Mutating an antibody against a Lapidilactobacillus pentapeptide repeat protein

A tyrosine on one of the target's strands meets three residues of the antibody's heavy chain at once. The strands and loops around it offer more aromatic rings, several polar side chains and a scattering of mostly negative charges. The target is a pentapeptide repeat-containing protein from Lapidilactobacillus, or possibly one domain of it, and the binder is an antibody Fv. The structures and binding changes described here are computational predictions, not observations.

Target sequence: MTTTFILPNLQPAQFTDLLKVEDAYLSQVEINQQQVDQLEIYHAIIEQARLTQLDLTNCDLEKFDLNQVEIKNCDFSNCHFEEATFYQVHFVNCKLIGATFDQAYLGDVTFEHCQLSLTNWHQLTAKQTAFTDCDLSDADFSEAKLTKTTFSGSRLEQASFLGTSLKNLDLSESIFKNLGVQMGDLYGVKLDQEQAARFAQIFLNVKISDPTD

Starting antibody: VH: EVQLQESGPSLVKPSQTLSLTCSVTGDSITSNDWSWIRKFPGNKLEYMGYISNNGNTYYHPSLKSRISITRDTSKNQYYLQLNSVTTEDTATYYCARYRSGYWGQGTSVTVSS VL: DIVLTQSPATLSVTPGDSVSLSCRASQSVVDKLHWYQQKSHESPRLLIKYADERVSGIPSRFSGSGSGTDFTLSINSVETEDFGMYFCQQSFPQPFTFGGGTKLEIK

This is the structural model for those sequences.
Amino acid sequence: MTTTFILPNLQPAQFTDLLKVEDAYLSQVEINQQQVDQLEIYHAIIEQARLTQLDLTNCDLEKFDLNQVEIKNCDFSNCHFEEATFYQVHFVNCKLIGATFDQAYLGDVTFEHCQLSLTNWHQLTAKQTAFTDCDLSDADFSEAKLTKTTFSGSRLEQASFLGTSLKNLDLSESIFKNLGVQMGDLYGVKLDQEQAARFAQIFLNVKISDPTD
Amino acid sequence: EVQLQESGPSLVKPSQTLSLTCSVTGDSITSNDWSWIRKFPGNKLEYMGYISNNGNTYYHPSLKSRISITRDTSKNQYYLQLNSVTTEDTATYYCARYRSGYWGQGTSVTVSS
Amino acid sequence: DIVLTQSPATLSVTPGDSVSLSCRASQSVVDKLHWYQQKSHESPRLLIKYADERVSGIPSRFSGSGSGTDFTLSINSVETEDFGMYFCQQSFPQPFTFGGGTKLEIK
Repeated sequence: MTTTFILPNLQPAQFTDLLKVEDAYLSQVEINQQQVDQLEIYHAIIEQARLTQLDLTNCDLEKFDLNQVEIKNCDFSNCHFEEATFYQVHFVNCKLIGATFDQAYLGDVTFEHCQLSLTNWHQLTAKQTAFTDCDLSDADFSEAKLTKTTFSGSRLEQASFLGTSLKNLDLSESIFKNLGVQMGDLYGVKLDQEQAARFAQIFLNVKISDPTD
Repeated sequence: EVQLQESGPSLVKPSQTLSLTCSVTGDSITSNDWSWIRKFPGNKLEYMGYISNNGNTYYHPSLKSRISITRDTSKNQYYLQLNSVTTEDTATYYCARYRSGYWGQGTSVTVSS
Repeated sequence: DIVLTQSPATLSVTPGDSVSLSCRASQSVVDKLHWYQQKSHESPRLLIKYADERVSGIPSRFSGSGSGTDFTLSINSVETEDFGMYFCQQSFPQPFTFGGGTKLEIK
């Protein structure tokens, strides 16, 4: 459940304006229809903003800091967001294939209809975060801390949660055949019947009967 | 070098409007966000609000009904107006560039009849 | 409103000592916690922004750490010019608030 926020009047800006200010900071801006390639900015900060049709290619944005930002129809594929901090951020219809978020923090963040395959979320801390109708195939959520985080309607095929407790999380509305987990990480997770049977087969080598007689 | 300087009256009568000016040199007020902060007797600091690089404002909720922060980009100045003052508004007032180490020297304002 | 509680209220030290000042938030501010120094008859000076980022021109003996609700300003080998008041300030959520301060004084 993600808290909505209200944006003020916004001024048009360029993503590269982050390079024109001493502290790499933009506030109360909108960035539309821009393409940026191979930019490196340490601790770039964007607050109270709208990003639409912004394409970042091969950008290194270590400690990228977003607060109250709407992001729609953007492509951040293969970008580096290690140690990023996102608070009250909404991604809609975005492509982030192969992006890296090692040791990031997400608080009150939503991803809706996003392409997030092959993303790296190793040691992520996420609170009140939702991945709704997203493709998270082959994503790495190993050693993460997930609280009040949901994956409703999202594809998790071959995603890894090794070393990540799934206690109190609900995977019953997510889509996967195979998921990288340790048996202990499943304690307290909510699954549908097919998912539960699948894990029983994987971890306990049980046979699932088919009463067709 | 960025420098900020507050100016305005040091004495204002109750129920009147406090008006202060911050003059900025070494930076354009349209390229950053600019704040007003005050320090009460007893060392309590209050963040009053700011005006953003595009002219939008944020105000502390307790002040919202009587505060106004405006700017004049041609003079590179921004302003504080605080209406209907009382003796509880007696403080040292600072202008500052948001999220930076650039503060003015402060101007002491006393509200007294 | 977020309440920032600073401790100790007063810290008496000898130059050369290393010290830590605490700021605790009543709820999480993530990393949006900043540290100011204010010497007598001077305006506040920003030392650390976003919990751990030292501002350009601030001596390396100052450092910050923490996230969420618990934050620390550290001063390695206090110098005589460091005595004064230290305030923490949070910049999210609104309204922005300051802590009550810690006085660093010579022993």

Numbering runs sequentially along each chain. Antibody residues are labelled heavy or light, and all others belong to the target.

That tyrosine is target Y25. In the starting design, heavy D33 hydrogen bonds to it while heavy Y98 and R99 pack against it, and heavy R97 forms a salt bridge with target E22. The light chain pairs its charges with target D23, K63 and D65, and rests against target H43, I45, N67, Y87 and Y105. Each mutant is made from the best design so far and compared with it.

1. Heavy R99D, in CDR-H3, probably makes a much worse binder. The arginine lies against target Y25, and with aspartate the antibody no longer has a reliable modelled position on the target. Aspartate is probably too short to cover the ring, and it brings a negative charge to an already acidic surface. Arginine stays.

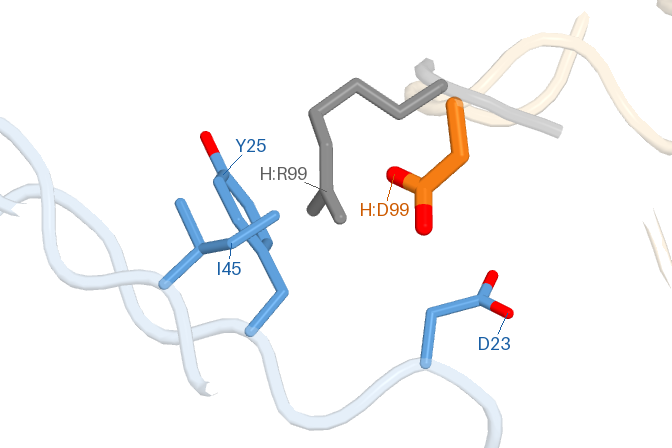
Heavy R99D, laid onto the earlier design's pose near target D23, Y25 and I45, with the old side chain gray, the new one orange and target residues blue. Dashes in these pictures mark polar contacts in a single prediction; the discussion ignores those that don't recur across predictions.

2. Swap in light E53A and the antibody ends up a weaker binder in the prediction. This CDR-L2 glutamate both hydrogen bonds to target H43 and packs against it, whereas alanine makes no lasting contact. Light V30 picks up packing on target T85, but that apparently does not make up for the loss, and the mutation is dropped.

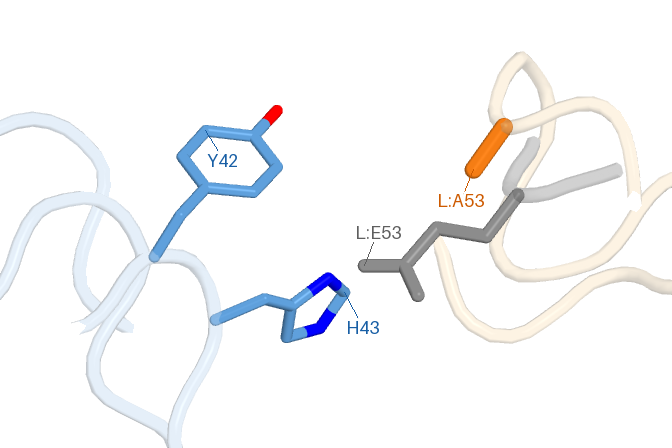
Light E53A beside target Y42 and H43.

3. All told, the light D31Y mutant is predicted to bind far more weakly. The CDR-L1 aspartate sits close to target D65, so removing one of two like charges might seem helpful. With tyrosine, however, no convincing complex emerges. The ring may be too bulky, or the aspartate may have a role that its contacts do not reveal. It remains in place.

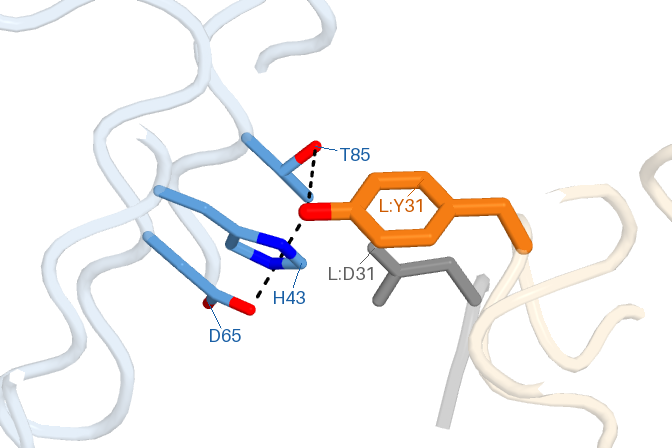
Light D31Y with target H43, D65 and T85.

4. The heavy Y50L mutant keeps about the same predicted affinity. The CDR-H2 tyrosine only grazes target Q28 and Q48, and leucine has no persistent contact at all. Giving up so slight a touch appears to cost little, but nothing is gained, so tyrosine is retained.

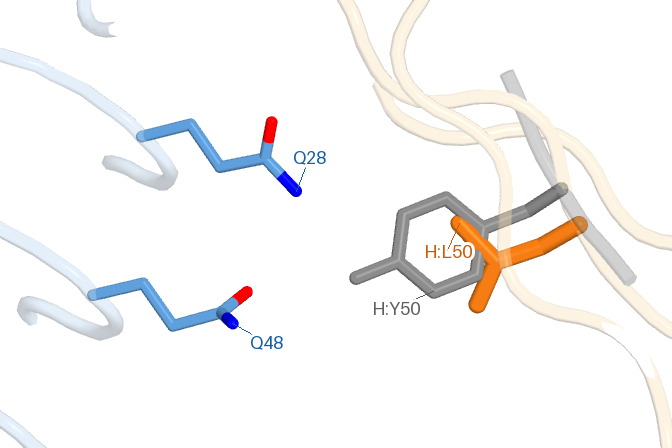
Heavy Y50L near target Q28 and Q48.

5. Checked in silico, light Y50R looks like a downgrade. This tyrosine, in CDR-L2, packs against target H43 and I45, while the arginine mutant cannot be placed with confidence. A positive charge could in principle suit the acidic target, but a flat ring seems the better partner for this histidine and isoleucine. The best design so far is unchanged.

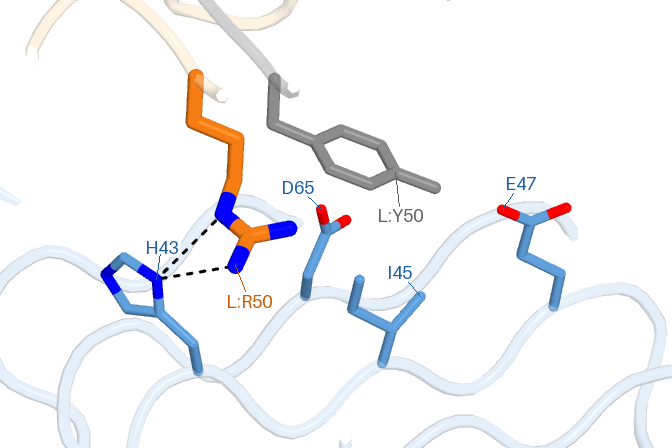
Light Y50R among target H43, I45, E47 and D65.

6. Light E53D probably gives a worse binder. Aspartate keeps the charge of the glutamate that bonds to target H43 but is one carbon shorter, and the modelled complex becomes uncertain. Taken with the alanine mutant, this suggests that the position needs reach, and that a negative charge alone is not enough. Glutamate stays.

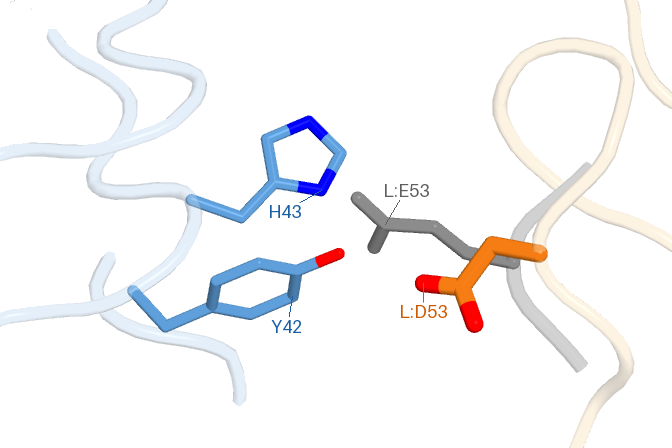
Light E53D next to target Y42 and H43.

7. With heavy Y50F swapped in, the antibody is expected to bind more weakly. The mutation removes only the hydroxyl from a ring that brushes target Q28 and Q48, yet the binding arrangement is no longer well defined. Leucine also lacks that hydroxyl and is tolerated, so a lost hydrogen bond is an insufficient explanation. The contacts leave the difference unexplained, and phenylalanine is set aside.

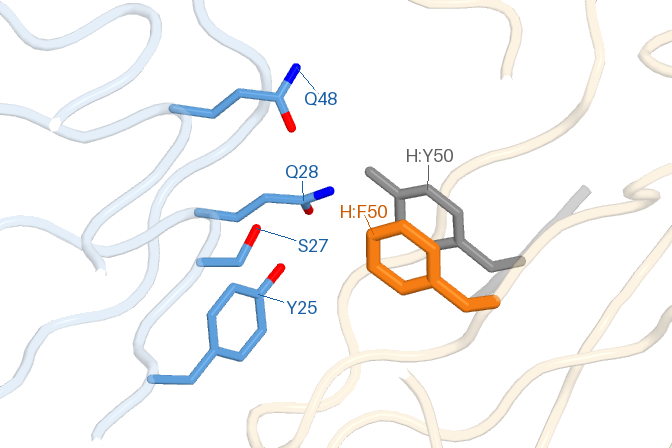
Heavy Y50F with target Y25, S27, Q28 and Q48.

8. Overall, the heavy R99L mutant binds much more weakly in the model. Leucine might be expected to replace the arginine's packing on target Y25, but it yields no dependable pose. Since it is uncharged, repulsion cannot be the whole story at this position. Arginine's length, its positive charge or both probably matter, and it is kept.

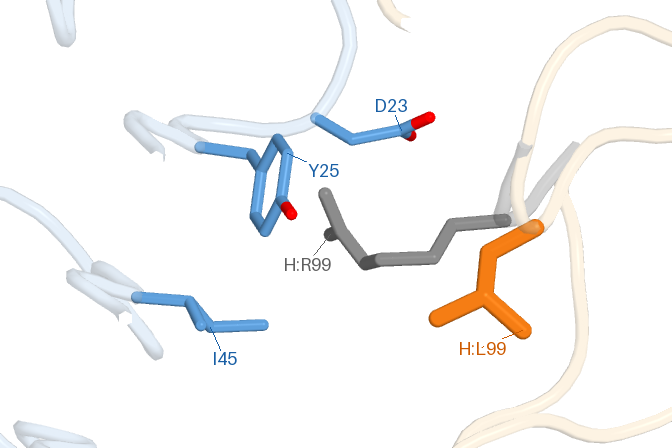
Heavy R99L, overlaid on the earlier design's pose, with target D23, Y25 and I45.

9. The heavy R99M mutant loses a great deal of predicted affinity. Methionine is long and flexible, a closer match to arginine's shape, yet its placement at target Y25 is also unresolved. All three replacements lack the flat, positively charged guanidinium group, which suits an aromatic ring among acidic neighbours. That group is probably what counts, and heavy R99 is left alone.

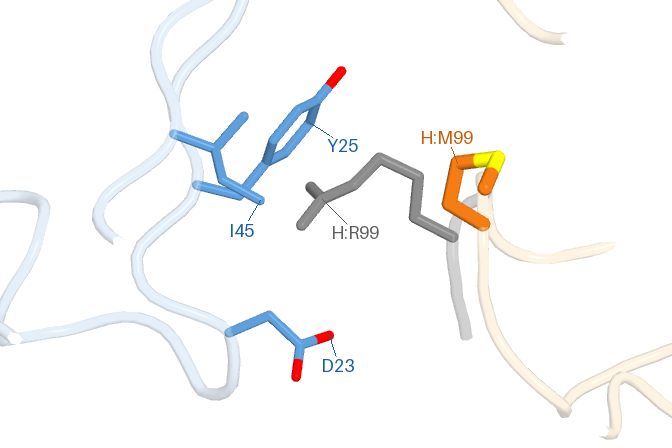
Heavy R99M near target D23, Y25 and I45.

10. Tested computationally, heavy N53Q looks like an upgrade. The CDR-H2 asparagine makes only glancing contact with target S27, and the same is true of glutamine, which carries the same amide on a longer arm. No new interaction accounts for the improvement. This mutant becomes the best design so far.

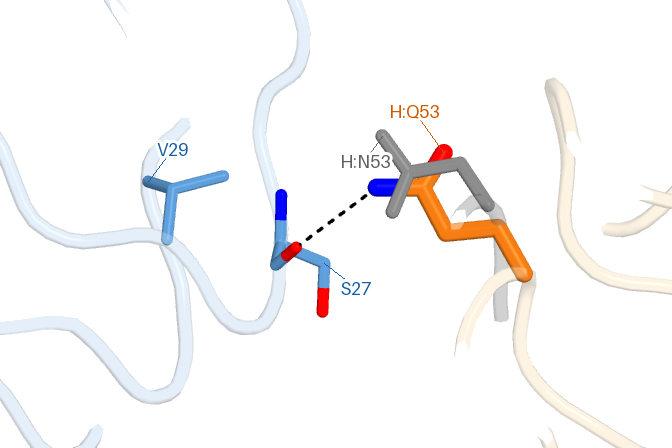
Heavy N53Q beside target S27 and V29.

11. Light K49Y is probably a much worse binder. Although it belongs to the framework, this lysine forms a salt bridge with target D23. Tyrosine cannot supply that charge, and the mutant has no trustworthy docked position. The lost charge, the added bulk or both may be responsible, so lysine is retained.

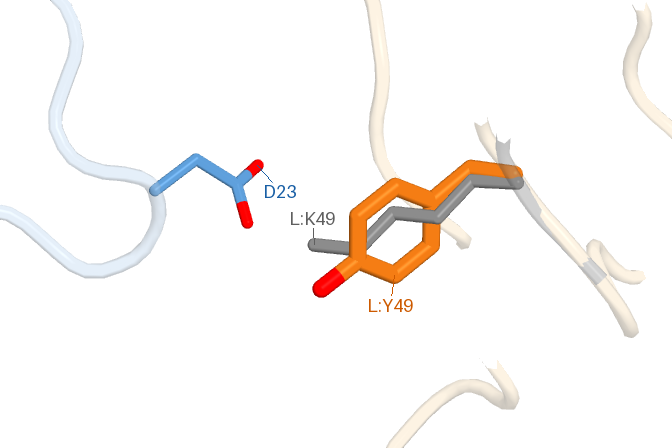
Light K49Y, superimposed on the earlier design's pose, with target D23.

12. Swap in heavy N32Y and the model gives a far stronger binder. The CDR-H1 asparagine has no stable contact with the target, but tyrosine packs against target V21 and E22 and hydrogen bonds to the backbone of E22. A large ring with a polar tip seems well suited to reaching this loop. Elsewhere, heavy D33 gains packing on target Y25, heavy Y98 a hydrogen bond to target E47, and light E53 a salt bridge with target K63. In exchange, heavy N54 loses a hydrogen bond to the target N9 backbone, light Y50 its packing on target I45, and light K49 its salt bridge with target D23, which is evidently dispensable in this setting. The mutation is carried forward along with heavy N53Q.

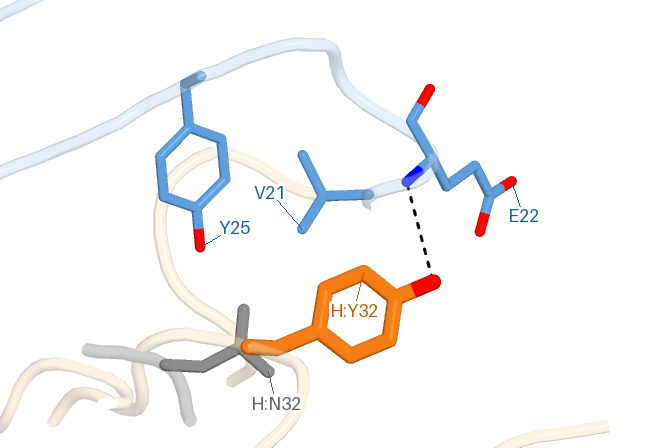
Heavy N32Y with target V21, E22 and Y25.

13. On balance, the light P93I mutant is predicted to bind more strongly. Proline and isoleucine both pack against target Y87 from CDR-L3, so the partner is the same. The larger, branched side chain may cover the ring better, or removing proline may let the loop settle differently, though the contacts cannot tell these apart. Isoleucine joins the best design so far.

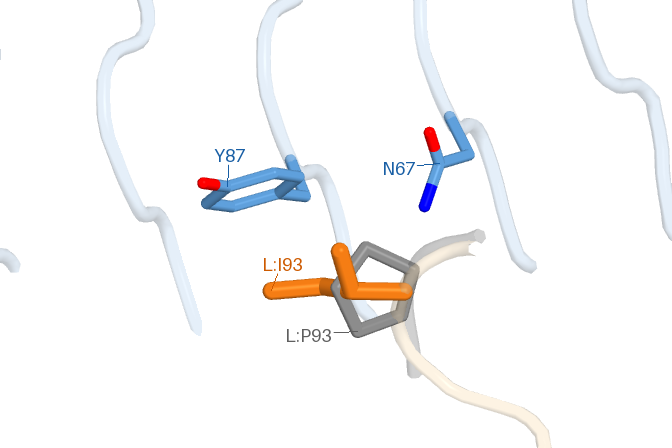
Light P93I next to target N67 and Y87.

14. The heavy N56S mutant holds on to roughly the same computed affinity. The CDR-H2 asparagine hydrogen bonds to the backbone of target N9, and both bonds to and packs against target Q28. The shorter serine scarcely reaches either. These bonds may add little on balance, perhaps because water can satisfy the same polar groups. With no gain from the change, asparagine stays.

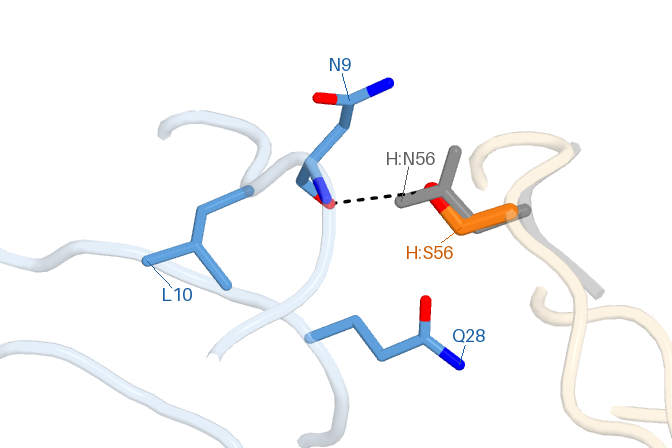
Heavy N56S near target N9, L10 and Q28.

15. In silico, light D31N comes out as a downgrade. By now the aspartate only skims target H43 and K63, and the asparagine skims target T85 instead. Heavy Y50 loses the hydrogen bonds it now makes to target S27 and Q28, while heavy D33, S52 and Y102 gain bonds to target Y25, Q28 and E22, respectively. This exchange does not clearly explain the result. Because asparagine is about the size of aspartate, bulk alone cannot account for both mutants here, and the charge itself may be useful. Aspartate is kept.

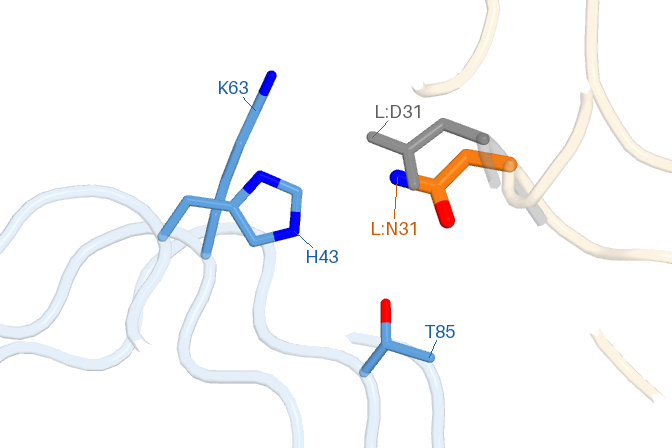
Light D31N with target H43, K63 and T85.

16. Light V55E is probably a neutral change. Neither valine nor glutamate at this CDR-L2 position keeps in contact with the target, so the new charge apparently has nothing there to attract or repel. The mutation is not taken up.

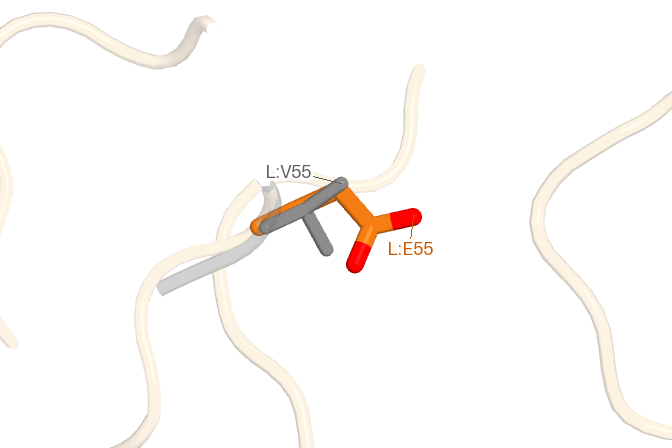
Light V55E, with no target residue close enough to be drawn.

The best design overall carries heavy N32Y, heavy N53Q and light P93I. It is predicted to bind far better than the starting antibody, and its interface is modelled with confidence.

Final antibody: VH: EVQLQESGPSLVKPSQTLSLTCSVTGDSITSYDWSWIRKFPGNKLEYMGYISQNGNTYYHPSLKSRISITRDTSKNQYYLQLNSVTTEDTATYYCARYRSGYWGQGTSVTVSS VL: DIVLTQSPATLSVTPGDSVSLSCRASQSVVDKLHWYQQKSHESPRLLIKYADERVSGIPSRFSGSGSGTDFTLSINSVETEDFGMYFCQQSFIQPFTFGGGTKLEIK

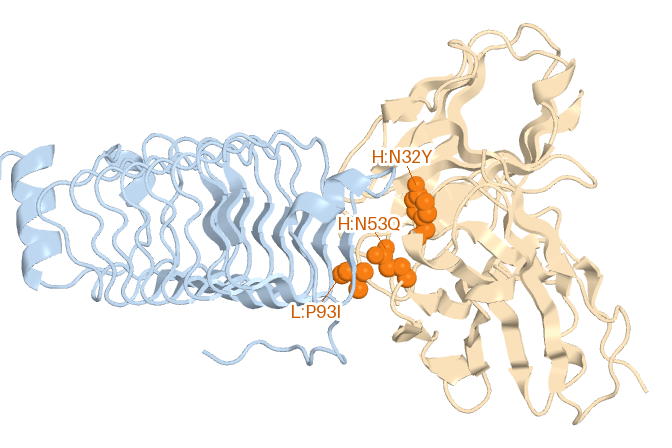
The whole final complex, with the target pale blue, the antibody pale orange and the side chains that differ from the start shown as orange spheres.

On the heavy chain, the predictions favor surrounding target Y25 with heavy D33, Y98 and R99. The arginine, which in the final model also packs on target I45 and forms a salt bridge with target E47, is poorly replaced by either acidic or hydrophobic side chains. The largest gain comes from a tyrosine at heavy 32 against target V21 and E22, where heavy R97 also makes a salt bridge. Glutamine is preferred to asparagine at heavy 53, while heavy 56 tolerates serine and heavy 50 tolerates leucine but not phenylalanine.

On the light chain, the predictions favor a ring at light 50 against target H43, and a full-length glutamate at light 53, which ends up reaching target Y42 and K63. They also favor isoleucine at light 93 against target Y87. Light F92, packed on target T85, Y87 and Y105, and light K32, paired with target D65, complete this side, although neither is tested by mutation. The changes to avoid are shortening light E53, putting arginine at light 50 or tyrosine at light 49, and neutralizing light D31 merely because it starts near a like charge.